The target is a bacterial four helix bundle protein.

Target sequence: MMEIKSFEDLEVWKRAKELAVKIYKLTTTFPKDEIFGTTSQIKRAVLSVPANIAEGFGRYHYLDKAKFYLNARGSLFELKSHLLVAADLKFMDETLTKQLTEDIDQIGIKINNLISATRRRASEQ

Starting nanobody, numbered sequentially along the chain: QVQLQESGGGLVQAGGSLRLSCAASGSIYILLNAGWYRQAPGKEREFVATITRDGSTNYADSVKGRFTISRDNAKNTVYLQMNSLKPEDTAVYYCAVLVLLGGSTSALDVYWGQGTQVTVSS

Co-folded model of the target and the binder:
């Protein structure tokens, strides 16, 4: 068992970081002439997920922590919306879209678990 | 893990044609998006064309109507048919592929070819 000494030890943060790297690799293959809108928004949203998890981890009060973890979940939903638009724009086929949305949904479950645990800790104080 | 073999480059006179091929091999579960990029000496690498697994294509404005990207999913191979070649098309052409790697986990990664020289003489 690994001790939790940093946000880097959180499984949900590791998964969010891995997704961000996947998304950056994905956008390499998006068309350049429409990239400034769609690609920029996708990159911003996916980076916000692990950033909000890290910021929440650094907050002292559990209610503050939960606020940032909720923001991370919001950014994850924003990312999913952008990816579904990219799929409709034919930047991705059905297979690629399913793989990414499954990854996103799994991370969402982990964020929900983190929020619930954090809210329980807040109510115990 | 994944190797790309590019071929089809060479020297051609202006107005001529070449067909580039990029064959992917190794631990590939699915070859997803693919594309061709080029880099002339002293310039940044630029986008040429991309194709999705289901055949949707996008092209740089400078090559529209002259170049056609295509793929053979059974062979994990991507092609670039280059017609009406101009001296300004002279560059090293690189294949890039987005792949879902084999195994029990879904791993998504991009691989780049070594490049193939295309030279168009006037």
């Amino acid at each position: 068992m690994m001790e939790i000494k940093s946000f880097e030890d959180l499984e949900v943060w590791k998964r969010a970081k891995e997704l961000a790297v996947k998304i950056y690799k994905l956008t390499t293959t998006f068309p350049k002439d429409e990239i400034f809108g769609t690609t920029s928004q996708i990159k911003r949203a996916v980076l916000s997920v692990p950033a909000n998890i890290a910021e929440g981890f650094g907050r002292y009060h559990y209610l503050d922590k939960a606020k940032f973890y909720l923001n991370a979940r919001g950014s994850l939903f924003e990312l999913k919306s952008h990816l579904l638009v990219a799929a409709d724009l034919k930047f991705m086929d059905e297979t690629l879209t399913k793989q990414l949305t499954e990854d996103i949904d799994q991370i969402g479950i982990k964020i929900n678990n983190l929020i619930s645990a954090t809210r329980r800790r807040a109510s115990e104080q | 893990q994944v190797q790309l073999q590019e071929s089809g480059g060479g020297l051609v006179q202006a107005g001529g044609s070449l067909r580039l091929s990029c064959a992917a091999s190794g631990s590939i579960y699915i070859l997803l998006n693919a594309g061709w990029y080029r880099q002339a000496p002293g310039k940044e690498r630029e986008f040429v064309a991309t194709i999705t697994r289901d055949g949707s294509t996008n092209y740089a404005d400078s090559v529209k109507g002259r170049f056609t990207i295509s793929r053979d999913n059974a062979k994990n191979t991507v092609y670039l048919q280059m017609n009406s070649l101009k001296p300004e098309d002279t560059a090293v052409y690189y294949c890039a592929v987005l792949v879902l790697l084999g195994g029990s986990t879904s791993a998504l990664d991009v691989y780049w070819g070594q490049g193939t020289q295309v030279t168009v003489s006037s």

All structures and binding effects described here are computed predictions, not measurements.

## Variant 1: R53P, L108D, V110A

In the starting binder, CDR2 residue R53 rests against target D93, while in CDR3, L108 contacts target K22 and L96 and V110 contacts target K25. Set against this parent sequence, the R53P, L108D, V110A variant is predicted to be far inferior in binding and is dropped. No reliable pose emerges. Charge beside target L96 or lost packing could be responsible, but the substitutions cannot be judged separately.

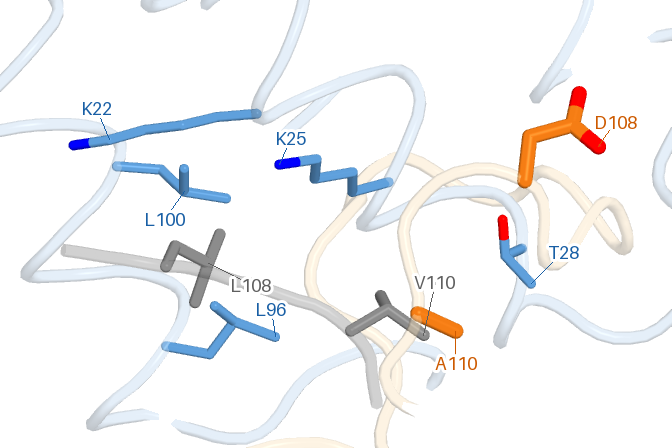
L108D and V110A overlaid on the parent pose near target K22, K25 and L96, with old side chains gray, new ones orange and target residues blue. Dashes in these pictures mark polar contacts in a single prediction; only those that persist from model to model count as bonds in the text.

## Variant 2: D109E, V110A

D109E lengthens the CDR3 side chain that forms a salt bridge with target K25, and V110A trims its neighbor, which touches the same lysine. Modeled together, they appear to impair binding severely, and neither is kept. The binder cannot be placed with confidence. V110A recurs from the first variant, which makes it a suspect without isolating it.

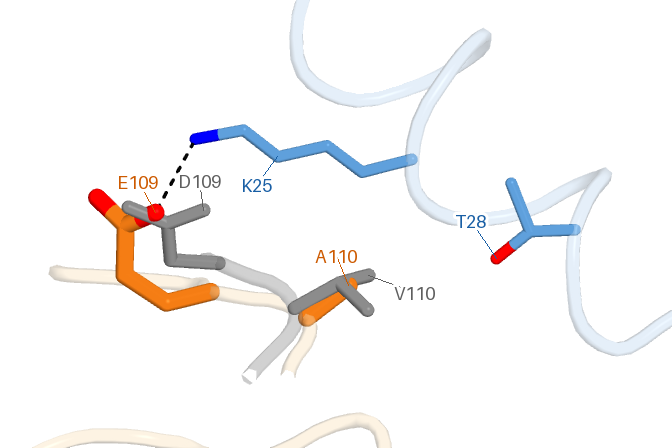
D109E and V110A beside target K25 and T28.

## Variant 3: L32Y

Binder L32, in CDR1, lies against T95 and L96 on a target helix. L32Y is predicted to render the binder far more potent, and it enters the parent sequence.

The tyrosine keeps the contact with target L96 and hydrogen bonds to target Q99. Its ring and hydroxyl probably suit a spot where nonpolar and polar side chains sit together. Elsewhere, binder V110 gains target T28, while three contacts disappear: binder L98 with target L96, binder L100 with target Q99, and the hydrogen bond from the binder's S106 backbone to target K22.

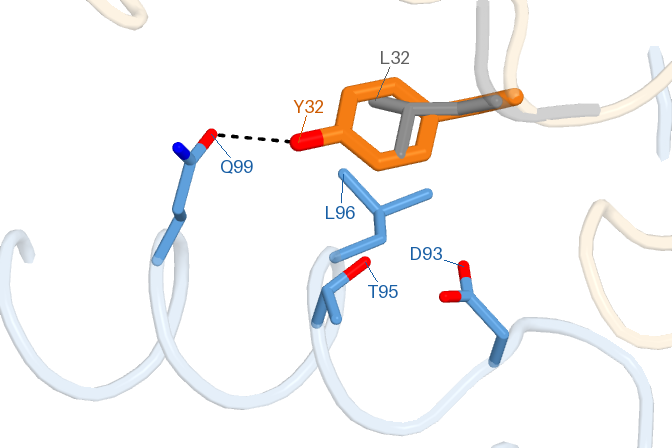
L32Y beside target D93, T95, L96 and Q99.

## Variant 4: T52A

Binder T52, in CDR2, sits against target loop residues F91 and M92. Predicted affinity for T52A is heavily compromised, so threonine stays. Alanine still reaches M92 but loses F91, suggesting that a lone methyl group is too small to cover this hydrophobic patch.

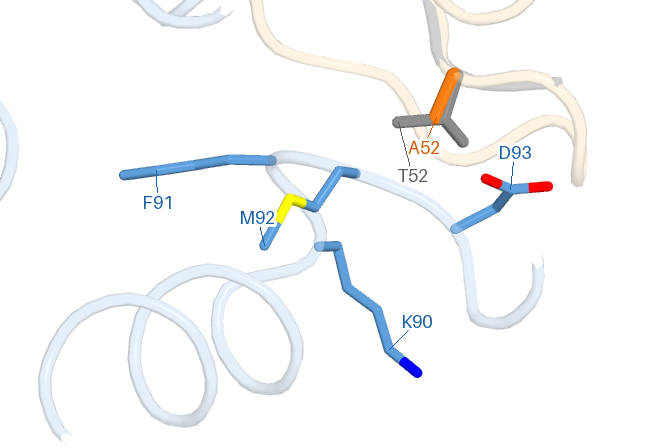
T52A beside target F91 and M92.

## Variant 5: V110D

Binder V110 now touches target K25 and T28. If V110D is introduced, the computed verdict is major impairment, and the parent sequence stands. There is no dependable pose to inspect. An acid near lysine may look attractive, but much of a lysine side chain is hydrocarbon, and this position probably needs nonpolar packing more than charge.

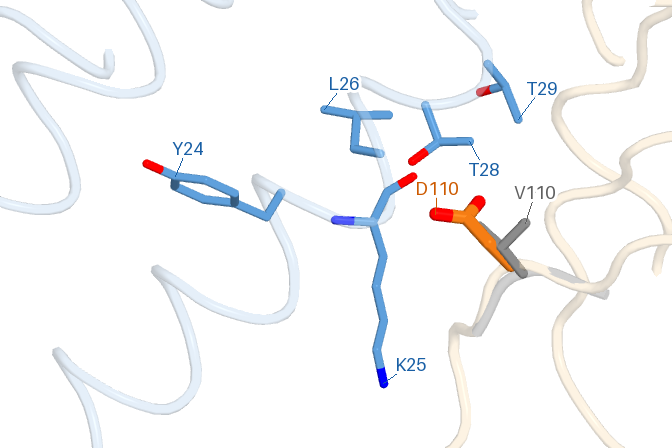
V110D overlaid on the parent pose near target K25 and T28.

## Variant 6: Y32L, N58L, D109W

Y32L removes the tyrosine that meets target L96 and Q99, N58L changes a CDR2 contact with target P31, and D109W replaces the acid paired with target K25. The expected effect on affinity is strongly detrimental, and all three are discarded. The model finds no convincing complex. Giving up both the favorable tyrosine and a salt bridge is a plausible cause, though the part played by N58L is unknown.

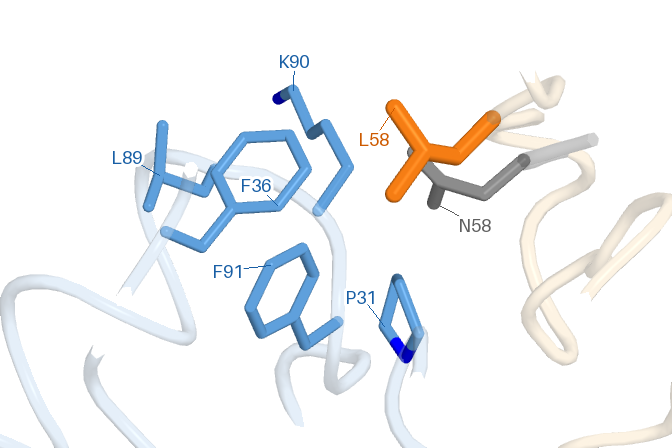
N58L near target P31, K90 and F91.

## Variant 7: T105I, V110L

In CDR3, T105 has no lasting contact with the target, whereas V110 leans on target K25 and T28. Compared with the parent sequence, the T105I, V110L variant shows superior predicted binding, and both substitutions are carried forward.

Binder I105 settles against target Q99, L100 and D103, and L110 retains both of the valine's partners. Binder Y32, L98 and L108 pick up packing with target D93, K25 and L96 respectively, while binder D109 loses its packing on K25 but keeps the salt bridge. Added nonpolar surface against the helices likely helps, although neither substitution can be credited alone.

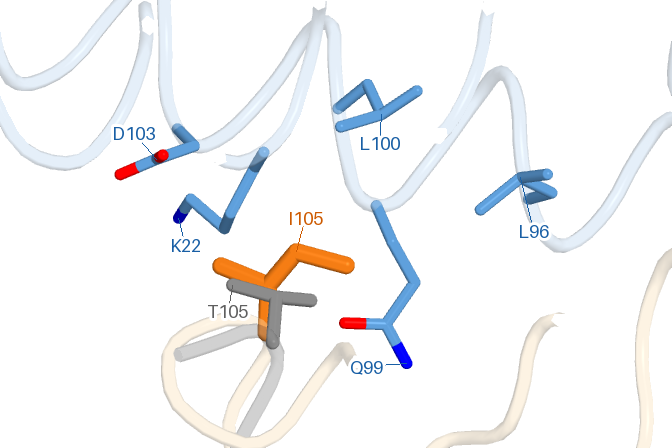
T105I beside target Q99, L100 and D103.

## Variant 8: N33F, S56Q, G103S

CDR1 residue N33 hydrogen bonds to target T29 and the backbone of target F91. In CDR2, S56 contacts target K90, and in CDR3, G103 grazes target Q99. When N33F, S56Q and G103S are modeled, they appear to weaken binding greatly and are set aside. No trustworthy pose results. Phenylalanine is bulky and cannot make the asparagine's hydrogen bonds, so it is a likely, though unproven, cause.

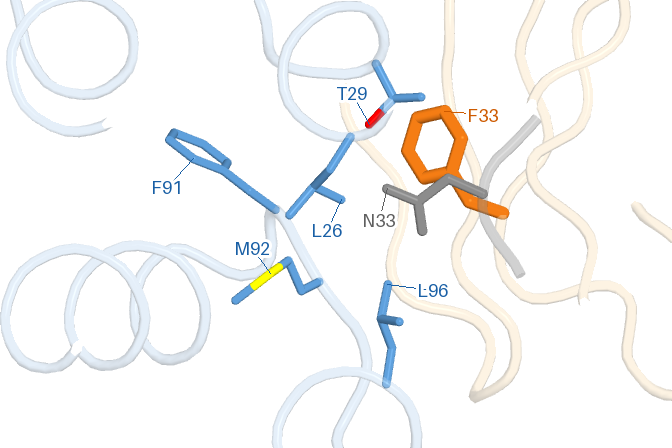
N33F near target L26, T29 and F91.

## Variant 9: Y32R, D109N

Binder Y32 now lies across target D93, T95 and L96, and binder D109 pairs with target K25. Y32R and D109N together make the binder less potent in the prediction and are not adopted.

R32 forms a salt bridge with target D93 and still contacts T95 and L96, while N109 holds target K25 by a hydrogen bond. The binder's G103 backbone gains a hydrogen bond to target Q99, and its R53 loses one to target T95. The new salt bridge may not repay the loss of the old one and of the aromatic ring.

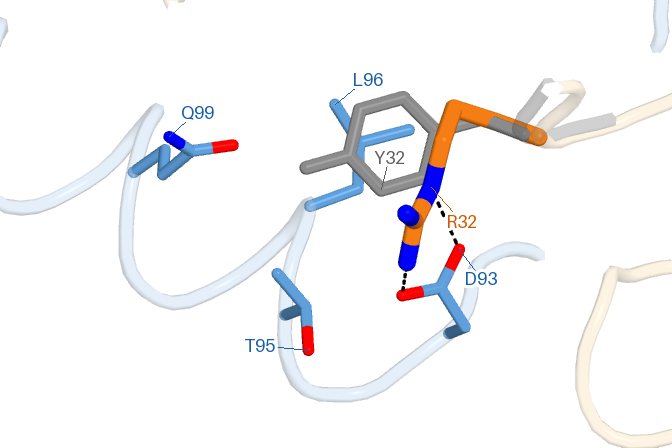
Y32R beside target D93, T95 and L96.

## Variant 10: I30R, G103R

Binder I30, in CDR1, makes no consistent target contact, and binder G103 only brushes target Q99. With I30R and G103R, computed affinity is essentially unaltered, so the parent sequence remains. R30 skims target T95 and Q99, and R103 hydrogen bonds to Q99 through backbone. Neither new charge finds an acidic partner, which may explain the lack of effect.

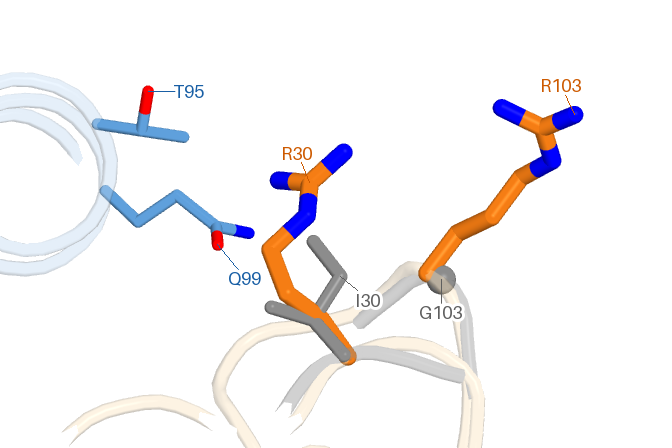
G103R and I30R near target T95 and Q99.

## Variant 11: N33L, R53Y, L110H

Binder N33 hydrogen bonds to target T29 and F91, binder R53 touches target D93 and hydrogen bonds to T95, and binder L110 covers target K25 and T28. If N33L, R53Y and L110H are introduced, the predicted verdict is severe impairment, and none is retained. The pose is too uncertain to read. Losing the amide at position 33 again, or making position 110 more polar, could each contribute.

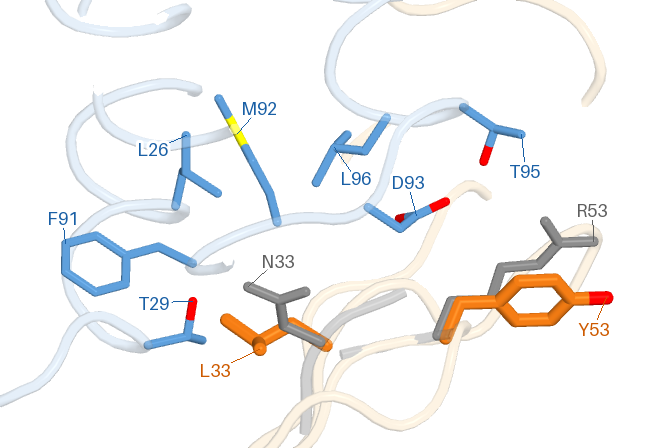
N33L and R53Y overlaid on the parent pose near target T29, F91, D93 and T95.

## Variant 12: R53K, S106A

R53K replaces the arginine engaging target D93 and T95, and S106A alters a CDR3 serine in marginal contact with target K22. No appreciable effect on affinity is expected, and the parent sequence is unchanged. K53 stays against target D93 without the T95 hydrogen bond, and A106 remains at the fringe of target K22. That hydrogen bond therefore seems dispensable.

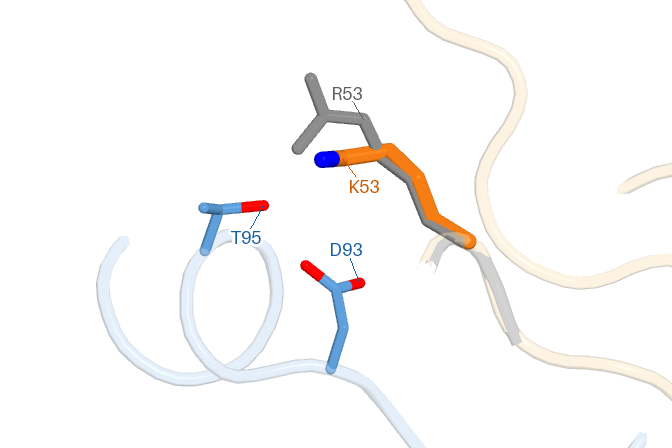
R53K beside target D93 and T95.

## Variant 13: N58Q, S106D, A107D

Binder N58 rests on target P31, binder S106 just reaches target K22, and its neighbor A107 has no stable target contact. Set against the parent sequence, the N58Q, S106D, A107D variant is computed to bind better, and all three substitutions are kept.

The longer Q58 spans target P31 and F91. D106 forms a salt bridge with target K22, despite lying near the negative charges of target E18 and D103, while D107 still lacks a steady partner. The added packing and charge pairing probably outweigh the repulsion, but their separate shares are unknown.

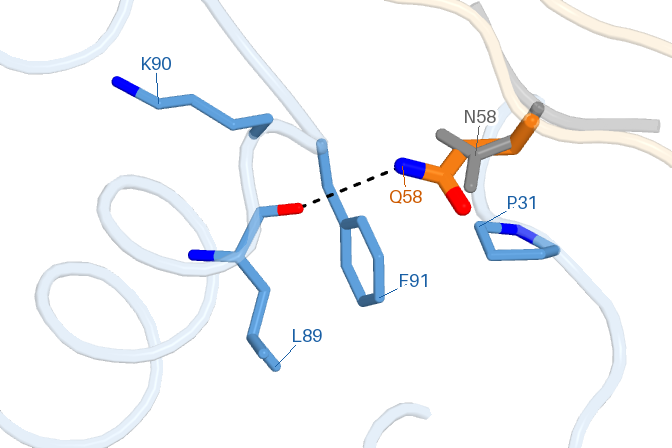
N58Q beside target P31 and F91.

## Variant 14: L108E

Binder L108 nestles against target K22 and L96. The predicted effect of L108E on affinity is highly detrimental, so leucine stays. The glutamate makes only glancing contact with target K22, L96, Q99 and L100. Binder Y32, L98 and I105 also lose their packing with target D93, K25 and L100 respectively. The leucine appears to be a hydrophobic anchor that steadies the surrounding interface.

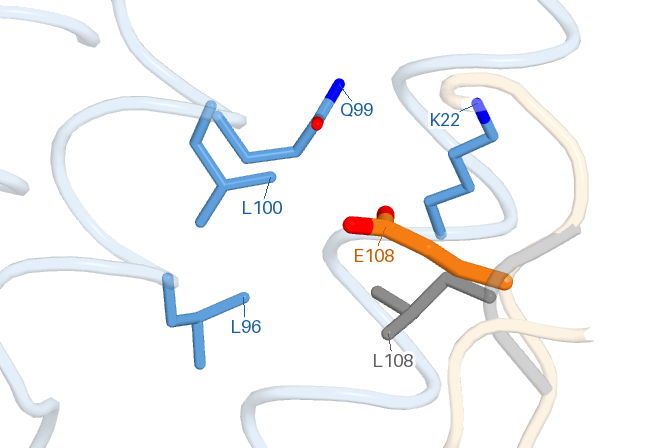
L108E among target K22, L96, Q99 and L100.

## Variant 15: T52R, L100I, L108N

Binder T52 contacts target F91 and M92, binder L100 lightly touches target Q99, and binder L108 meets target K22 and L96. The modeled combination of T52R, L100I and L108N appears to impair binding sharply and is rejected. No credible pose is found. Arginine may crowd the target loop, and asparagine removes the apparent anchor at binder position 108.

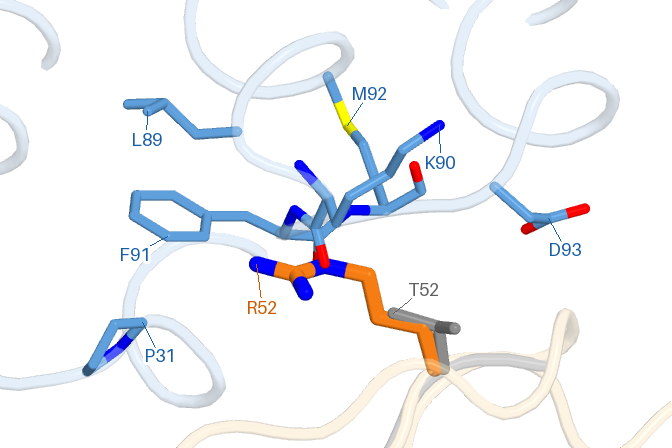
T52R overlaid on the parent pose near target F91, M92 and D93.

## What the predictions favor

The best design carries L32Y, N58Q, T105I, S106D, A107D and V110L. It has a confidently modeled interface and is predicted to bind far better than the starting nanobody.

Final sequence: QVQLQESGGGLVQAGGSLRLSCAASGSIYILYNAGWYRQAPGKEREFVATITRDGSTQYADSVKGRFTISRDNAKNTVYLQMNSLKPEDTAVYYCAVLVLLGGSIDDLDLYWGQGTQVTVSS

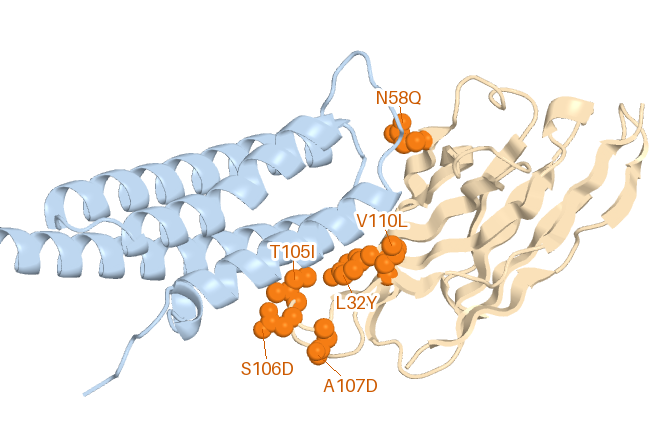
The final complex, with the target pale blue, the binder pale orange and side chains that differ from the start as orange spheres.

Along the target helices, the predictions favor tyrosine at binder position 32, reaching target L96 and Q99, and large aliphatic side chains at binder positions 105, 108 and 110. Aspartates suit binder positions 106 and 109, where they pair with target K22 and K25.

Around target T29 and the nearby loops, the preferred binder keeps N33 for hydrogen bonding and places T52 and Q58 against target F91. Its framework residues Y37, F47 and W112, never varied, add contacts between target T28 and P31.

Single substitutions support the tyrosine at 32 and argue against alanine at 52 or an acid at 108 or 110, even with a target lysine close by. Combined substitutions suggest, less firmly, avoiding hydrophobic residues at binder position 33 and keeping the charge at 109.